User: The target is a PilZ domain-containing protein from Hyphomicrobiales, possibly just one domain of it: MARVKPPQERRREERQRTRLRSGKIVNLDGRFVVECQFIDIAPHGAKIRVREALYMPERFWLFDDHYARALLARLAWRKGREFGVEFIIDPTVIPLDEERLAHLAGKYYSL

The starting design is a 70-residue minibinder: SKKEKKKRKKKYIKIKKEAAEKAEKKAKNDPKAARTLKDLGEIAMELLKNDNLDLAKPILEKFEKEIKKL

The predicted pose of the binder on its target:
Amino acid sequence: MARVKPPQERRREERQRTRLRSGKIVNLDGRFVVECQFIDIAPHGAKIRVREALYMPERFWLFDDHYARALLARLAWRKGREFGVEFIIDPTVIPLDEERLAHLAGKYYSL
Amino acid sequence: SKKEKKKRKKKYIKIKKEAAEKAEKKAKNDPKAARTLKDLGEIAMELLKNDNLDLAKPILEKFEKEIKKL
């Protein structure tokens, strides 16, 4: 029986993309810290989850893998492995070009 | 070279200092702008202190851009 892709399968793919929205915490000097996942994102901040309980810097680059760009952020609160972050600059106005941000992330890849 | 790097560092520190004076004046009655400019200035100084001049440059440029919005 040939089956047209059901709406449930398309929803799973869409759900997977949104639920797998990943990011990276990078020190201001460009050193990778840890991977994270976006639980929630808003114009002025985000809630993120880190897989491992690690040191979190006060200010950092939050690299958004979906858009391949970094958001300048500061730590607002933490609760276990979940962190609230505030964007220092309006996320609709990205301050650094993508080539510089890719170079910062590349320090992790050279390891 | 180390000599060129020190020269760039002194130049960027001077730029940051002059921009911070303008920012303080322009953001006097805008607490959200003052917060943003304070964060950018502190980030720029941290990068300069650690000799991360190539990273400090775009932060300083953004700092000046945000001041112009005021």

Where do they meet?

Expert: All structures and binding outcomes here are computed, not measured. The binder's helix 2 lies across target strand residues Arg59, Leu72 and Arg74, and reaches loop residues Leu28 and Ile88. Its helix 3 meets the target's Asp29, Trp61, Ile89 and Leu104. Each variant is compared with the template, meaning the best design so far.

User: What does K62I do, in the binder's helix 3?

Expert: It brings a large predicted gain and becomes the template. Lys62 touches only the target's Ile89, whereas Ile62 also reaches Ile94 and Pro95. A branched hydrocarbon probably suits this nonpolar loop better than a charged side chain.

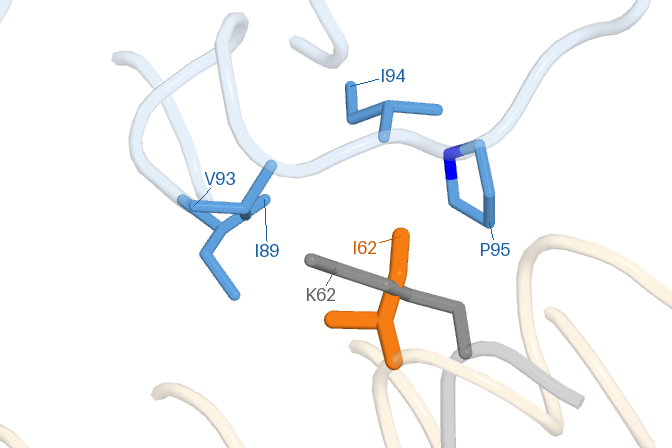
K62I beside target Ile89, Val93, Ile94 and Pro95, with the old side chain gray, the new one orange and target residues blue. These views use one predicted model apiece and draw its polar contacts as dashes; the description keeps to bonds found in a majority of the models.

User: What about R35K with N52F?

Expert: The pair scores far below the template and is dropped. In helix 2, Lys35 stays near the target's like-charged Arg74 and adds a salt bridge to Glu86. In the binder's loop, Phe52 touches target Asp29 but cannot keep asparagine's hydrogen bond to its backbone, and binder Asn50 loses its bond to Asp29 too. Those losses may outweigh the new bridge, though neither substitution is isolated.

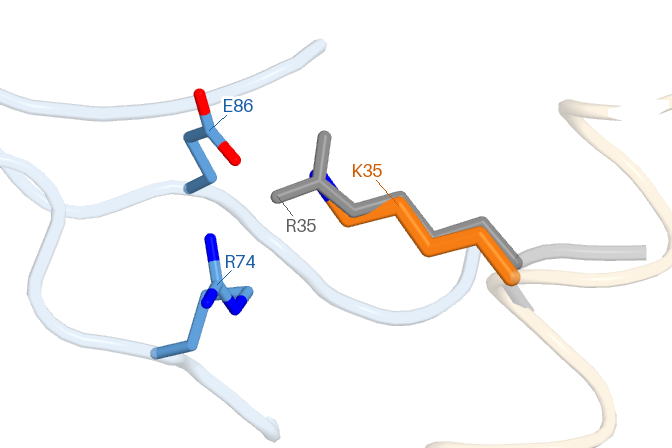
R35K with target Arg74 and Glu86.

User: And E18R together with E42A?

Expert: This is predicted to be beneficial, and both carry forward. Position 18, in helix 1, has no lasting target contact before or after. In helix 2, Glu42 forms a salt bridge with target Arg59, which Ala42 only grazes. The bridge therefore looks dispensable, but the contacts do not explain the gain or show which substitution supplies it.

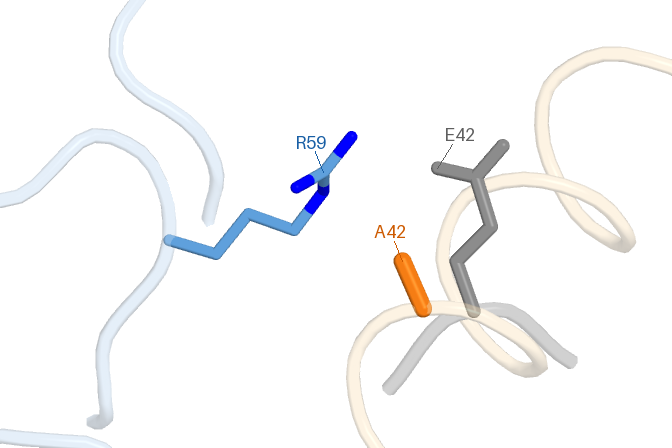
E42A next to target Arg59.

User: Suppose A42E is combined with I59L?

Expert: The predicted loss is large, so the template stands. Glu42 restores the bridge to target Arg59. In binder helix 3, Leu59 keeps isoleucine's contact with target Trp61 and adds Leu72. Added contacts evidently need not mean a better design, and they leave this result unexplained.

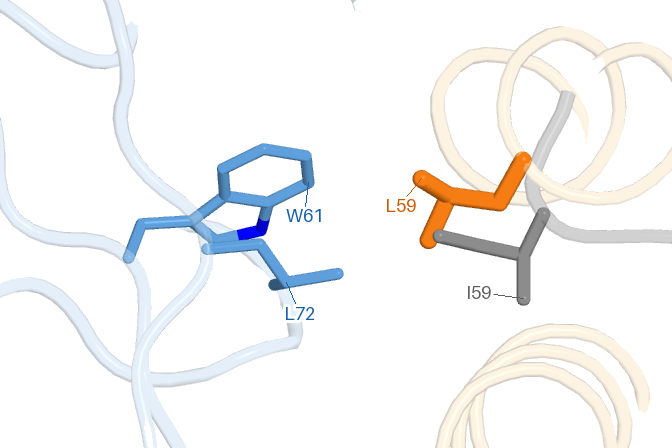
I59L with target Trp61 and Leu72.

User: How does I43V with N52K fare?

Expert: It scores below the template. Val43, in helix 2, meets the same target residues as Ile43 (Leu28, Arg59 and Leu72) with a smaller side chain. Lys52 touches target Asp29 without the backbone hydrogen bond, and the binder's Leu47 and Asn50 lose their contact and hydrogen bond there, respectively. Either looser filling or the disturbance around Asp29 could be responsible.

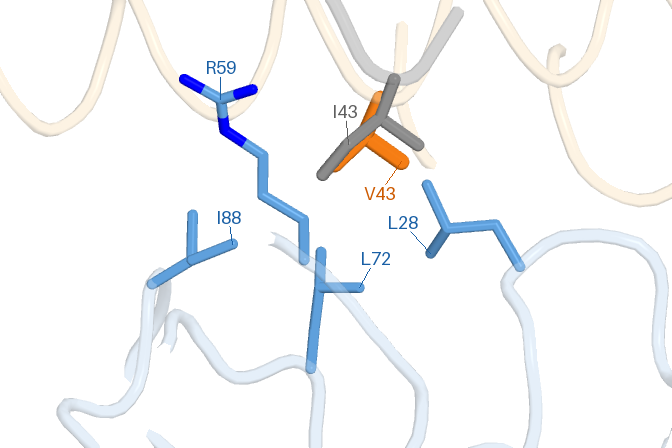
I43V among target Leu28, Arg59, Leu72 and Ile88.

User: What if N52K is paired with K65Q?

Expert: That is predicted to be strongly deleterious. Position 65, in helix 3, stays clear of the target with either residue. Lys52 again gives up the bond to target Asp29's backbone, while binder Leu47 and Asn50 disengage from Asp29. Suspicion falls on lysine, despite its charge complementing aspartate, although K65Q may contribute.

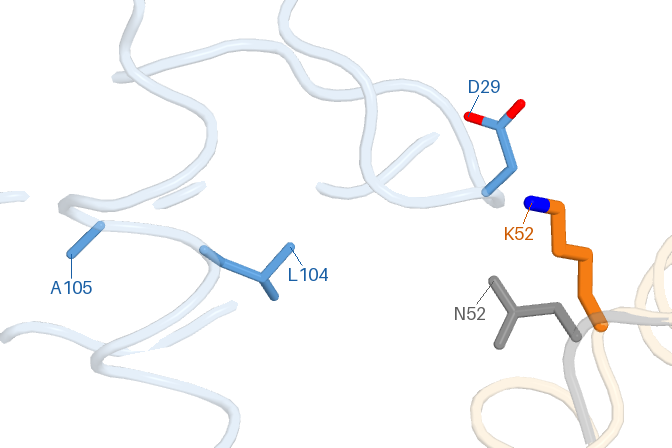
N52K near target Asp29, Leu104 and Ala105.

User: And N52K with P58M?

Expert: The prediction is neutral, and the template is unchanged. The same links to target Asp29 disappear, though Lys52 now hydrogen-bonds to the backbone of target Ala105. In helix 3, Pro58 has no stable target contact, while Met58 reaches Trp61, Ile94 and Leu96. This new nonpolar contact may offset a cost at position 52.

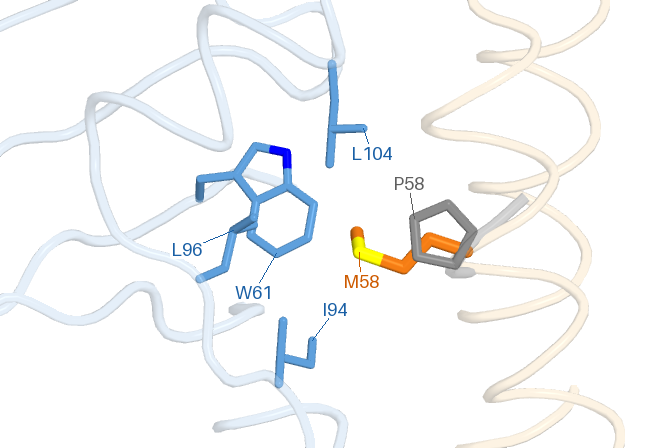
P58M with target Trp61, Ile94, Leu96 and Leu104.

User: What happens with D39F alone?

Expert: It scores far below the template. Asp39, in helix 2, forms salt bridges with target Arg59 and Arg74 and touches Ile88. With phenylalanine, no reliable binding arrangement is predicted, so its contacts cannot be described. A bulky, uncharged ring is probably a poor replacement for a carboxylate between arginines.

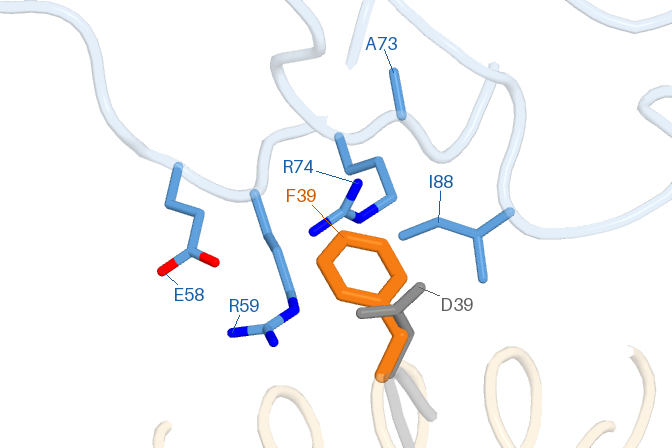
D39F laid onto the template's pose, with target Glu58, Arg59, Ala73, Arg74 and Ile88.

User: How about M45L with P58M?

Expert: Here there is a predicted gain, and both substitutions enter the template. Position 45, in helix 2, makes no sustained target contact either way. Unlike proline, Met58 nestles against target Trp61, Ile94, Pro95 and Leu96, while binder Ile59 loses touch with Trp61. Methionine's long, flexible side chain plausibly fills this hydrophobic patch, though M45L could also help.

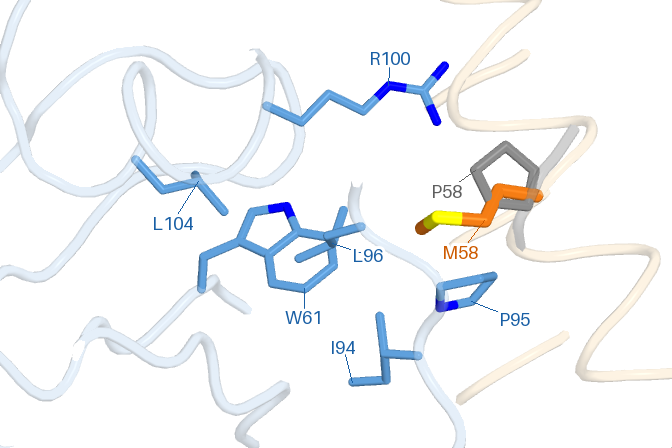
P58M among target Trp61, Ile94, Pro95, Leu96, Arg100 and Leu104.

User: What do L40I and I62R do together?

Expert: They are predicted to be strongly deleterious. The binder shifts, and position 40, in helix 2, trades target Ile88 for Ile89. Arg62 meets Ile89 and Val93 instead of Ile94 and Pro95. Binder Thr36 and Asn50 also lose their hydrogen bonds to the target. A charge at 62 appears unwelcome, consistent with the earlier lysine, but L40I may share the blame.

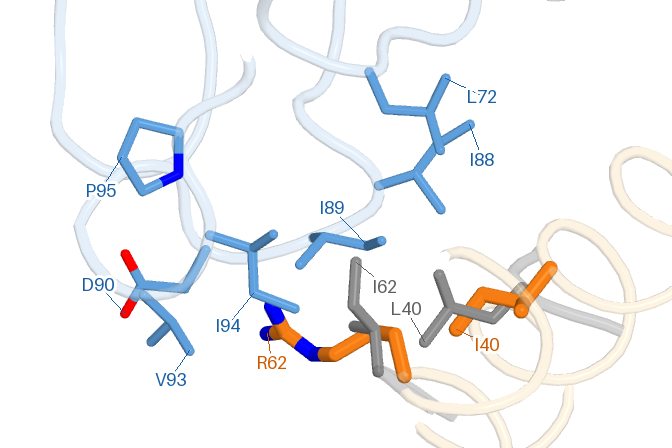
I62R and L40I with target Leu72, Ile88, Ile89, Asp90, Val93, Ile94 and Pro95.

User: And L40F by itself?

Expert: This variant scores below the template. Phe40 keeps leucine's contact with target Ile88 and adds Ile89, but binder Thr36 loses its hydrogen bond to the Ile88 backbone. That bond also vanishes in the variant containing L40I, suggesting that leucine's shape lets the helix sit properly against this loop.

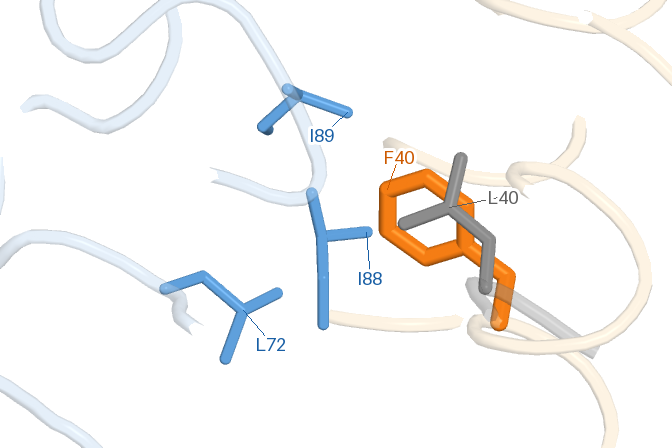
L40F beside target Leu72, Ile88 and Ile89.

User: What comes of D39L with E46I?

Expert: A large predicted loss follows. In the template, Asp39 pairs with target Arg59 and Arg74, and Glu46, further along helix 2, rests against target Leu28. The variant cannot be placed on the target with confidence. Losing the negative charge at 39 is a likely cause, given D39F, but the effect of E46I cannot be separated.

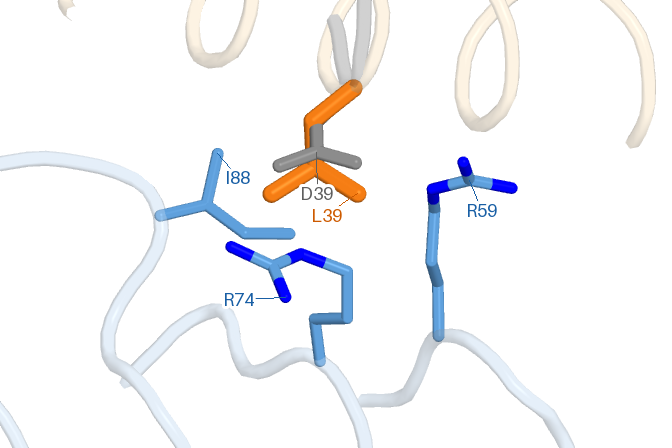
D39L laid onto the template's pose, with target Arg59, Arg74 and Ile88.

User: How does I43L compare?

Expert: It scores far below the template. Leu43 retains target Leu28 and Leu72 but loses Arg59. Along helix 2, the binder's Arg35, Ala42 and Glu46 lose contacts as well. Since leucine and isoleucine are equal in size and similarly nonpolar, the position of the branch probably determines the fit.

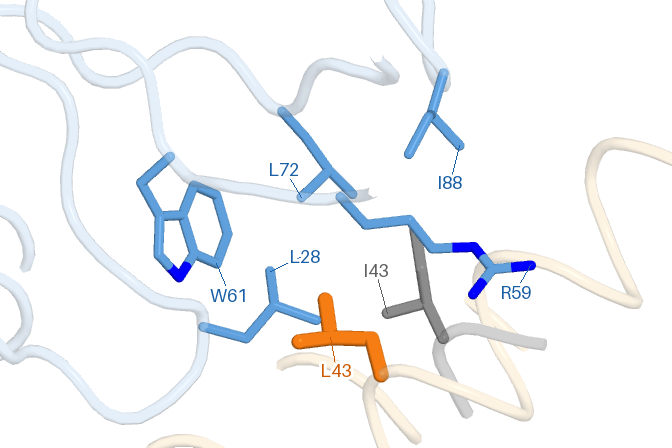
I43L among target Leu28, Arg59, Trp61, Leu72 and Ile88.

User: What about L47H, in helix 2?

Expert: Its predicted effect is strongly deleterious. Leu47 lies against target Leu28 and Asp29, whereas His47 keeps only Leu28, and binder Asn50 loses its hydrogen bond to Asp29. A flat, polar ring seems to fit this loop less well than an aliphatic side chain.

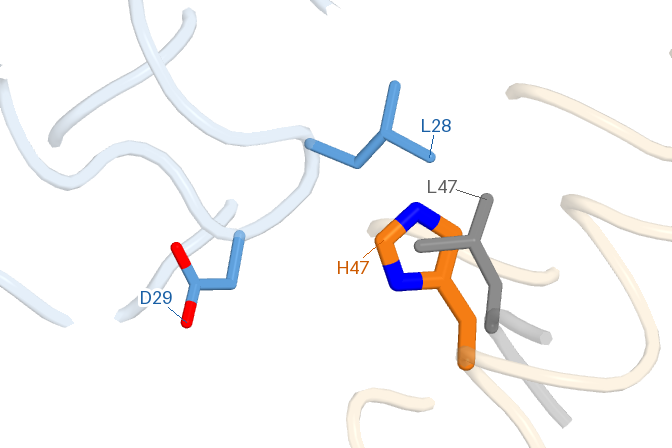
L47H with target Leu28 and Asp29.

User: And D39H?

Expert: The result is a large predicted loss. His39 hydrogen-bonds to target Arg59 and touches Arg74 and Ile88, but aspartate's salt bridges are gone. The binder moves, and its Thr36 loses the bond to Ile88's backbone. Together with the phenylalanine and leucine variants, this suggests that the site needs a small, negatively charged residue, with polarity alone being insufficient.

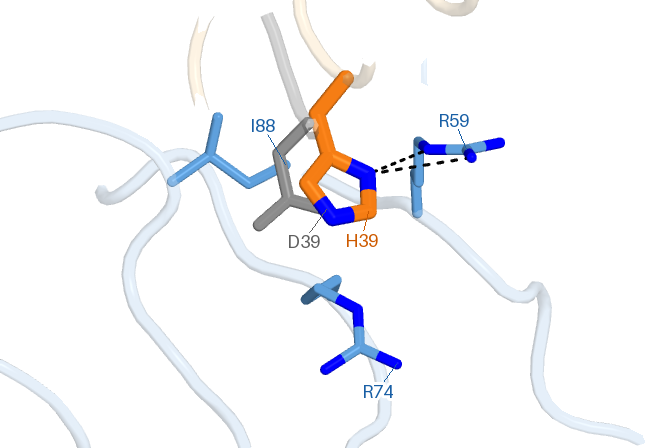
D39H with target Arg59, Arg74 and Ile88.

User: What does N50S do alongside L70V?

Expert: The combination is predicted to be deleterious. Asn50, in helix 2, touches and hydrogen-bonds to target Asp29, while Ser50 makes no persistent contact. The binder's terminal position 70 is off the interface with either residue. Serine may simply be too short to reach, though an indirect effect of L70V remains possible.

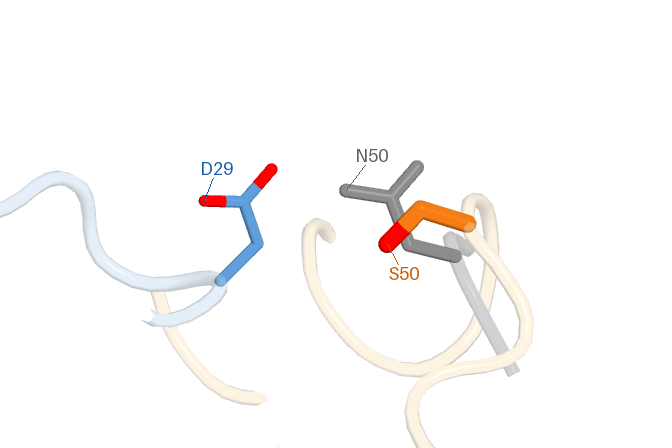
N50S near target Asp29.

User: How does E46D fare?

Expert: It scores below the template and is not kept. Glu46 leans on target Leu28, which the shorter Asp46 hardly reaches, and binder Asn50 loses its hold on Asp29. Binder Arg35 gains a salt bridge to target Glu86, apparently without compensating. As the charge is unchanged, glutamate's extra length is probably what matters.

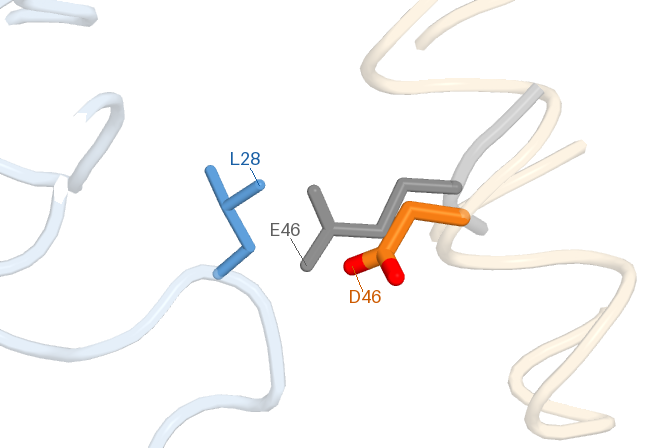
E46D beside target Leu28.

User: Which design comes out best overall?

Expert: The one carrying E18R, E42A, M45L, P58M and K62I scores far above the start, with a confidently predicted interface: SKKEKKKRKKKYIKIKKRAAEKAEKKAKNDPKAARTLKDLGAIALELLKNDNLDLAKMILEIFEKEIKKL

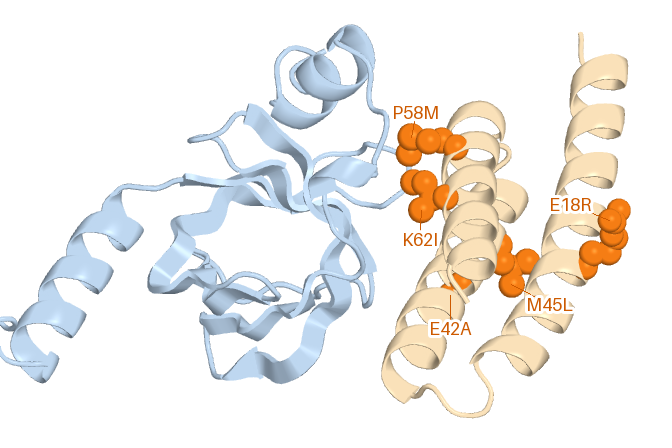
The whole final complex, with the target pale blue, the binder pale orange and side chains that differ from the start as orange spheres.

User: So what does this target want from a binder?

Expert: On helix 3, the predictions favor nonpolar side chains: Ile62 against target Ile94 and Pro95 and, less directly established, Met58 against the patch that also includes Trp61 and Leu96.

On helix 2, they favor Asp39 bridging target Arg59 and Arg74, with Ile43 fitted against Leu28, Arg59 and Leu72. Leu40 suits target Ile88, whose backbone bonds to binder Thr36. Alanine suffices at 42.

At the target's Leu28 and Asp29 loop, they favor the reach of Glu46, an aliphatic Leu47, and hydrogen-bonding asparagines at 50 and 52, although those asparagines are only ever changed alongside other residues.

The predictions argue against removing the charge at 39, placing a charge at 62, putting rings at 40 or 47, altering the branching at 43, or shortening 46 or 50. They also warn against trading the hydrogen bonds to target Asp29 and Ile88 for extra contacts elsewhere.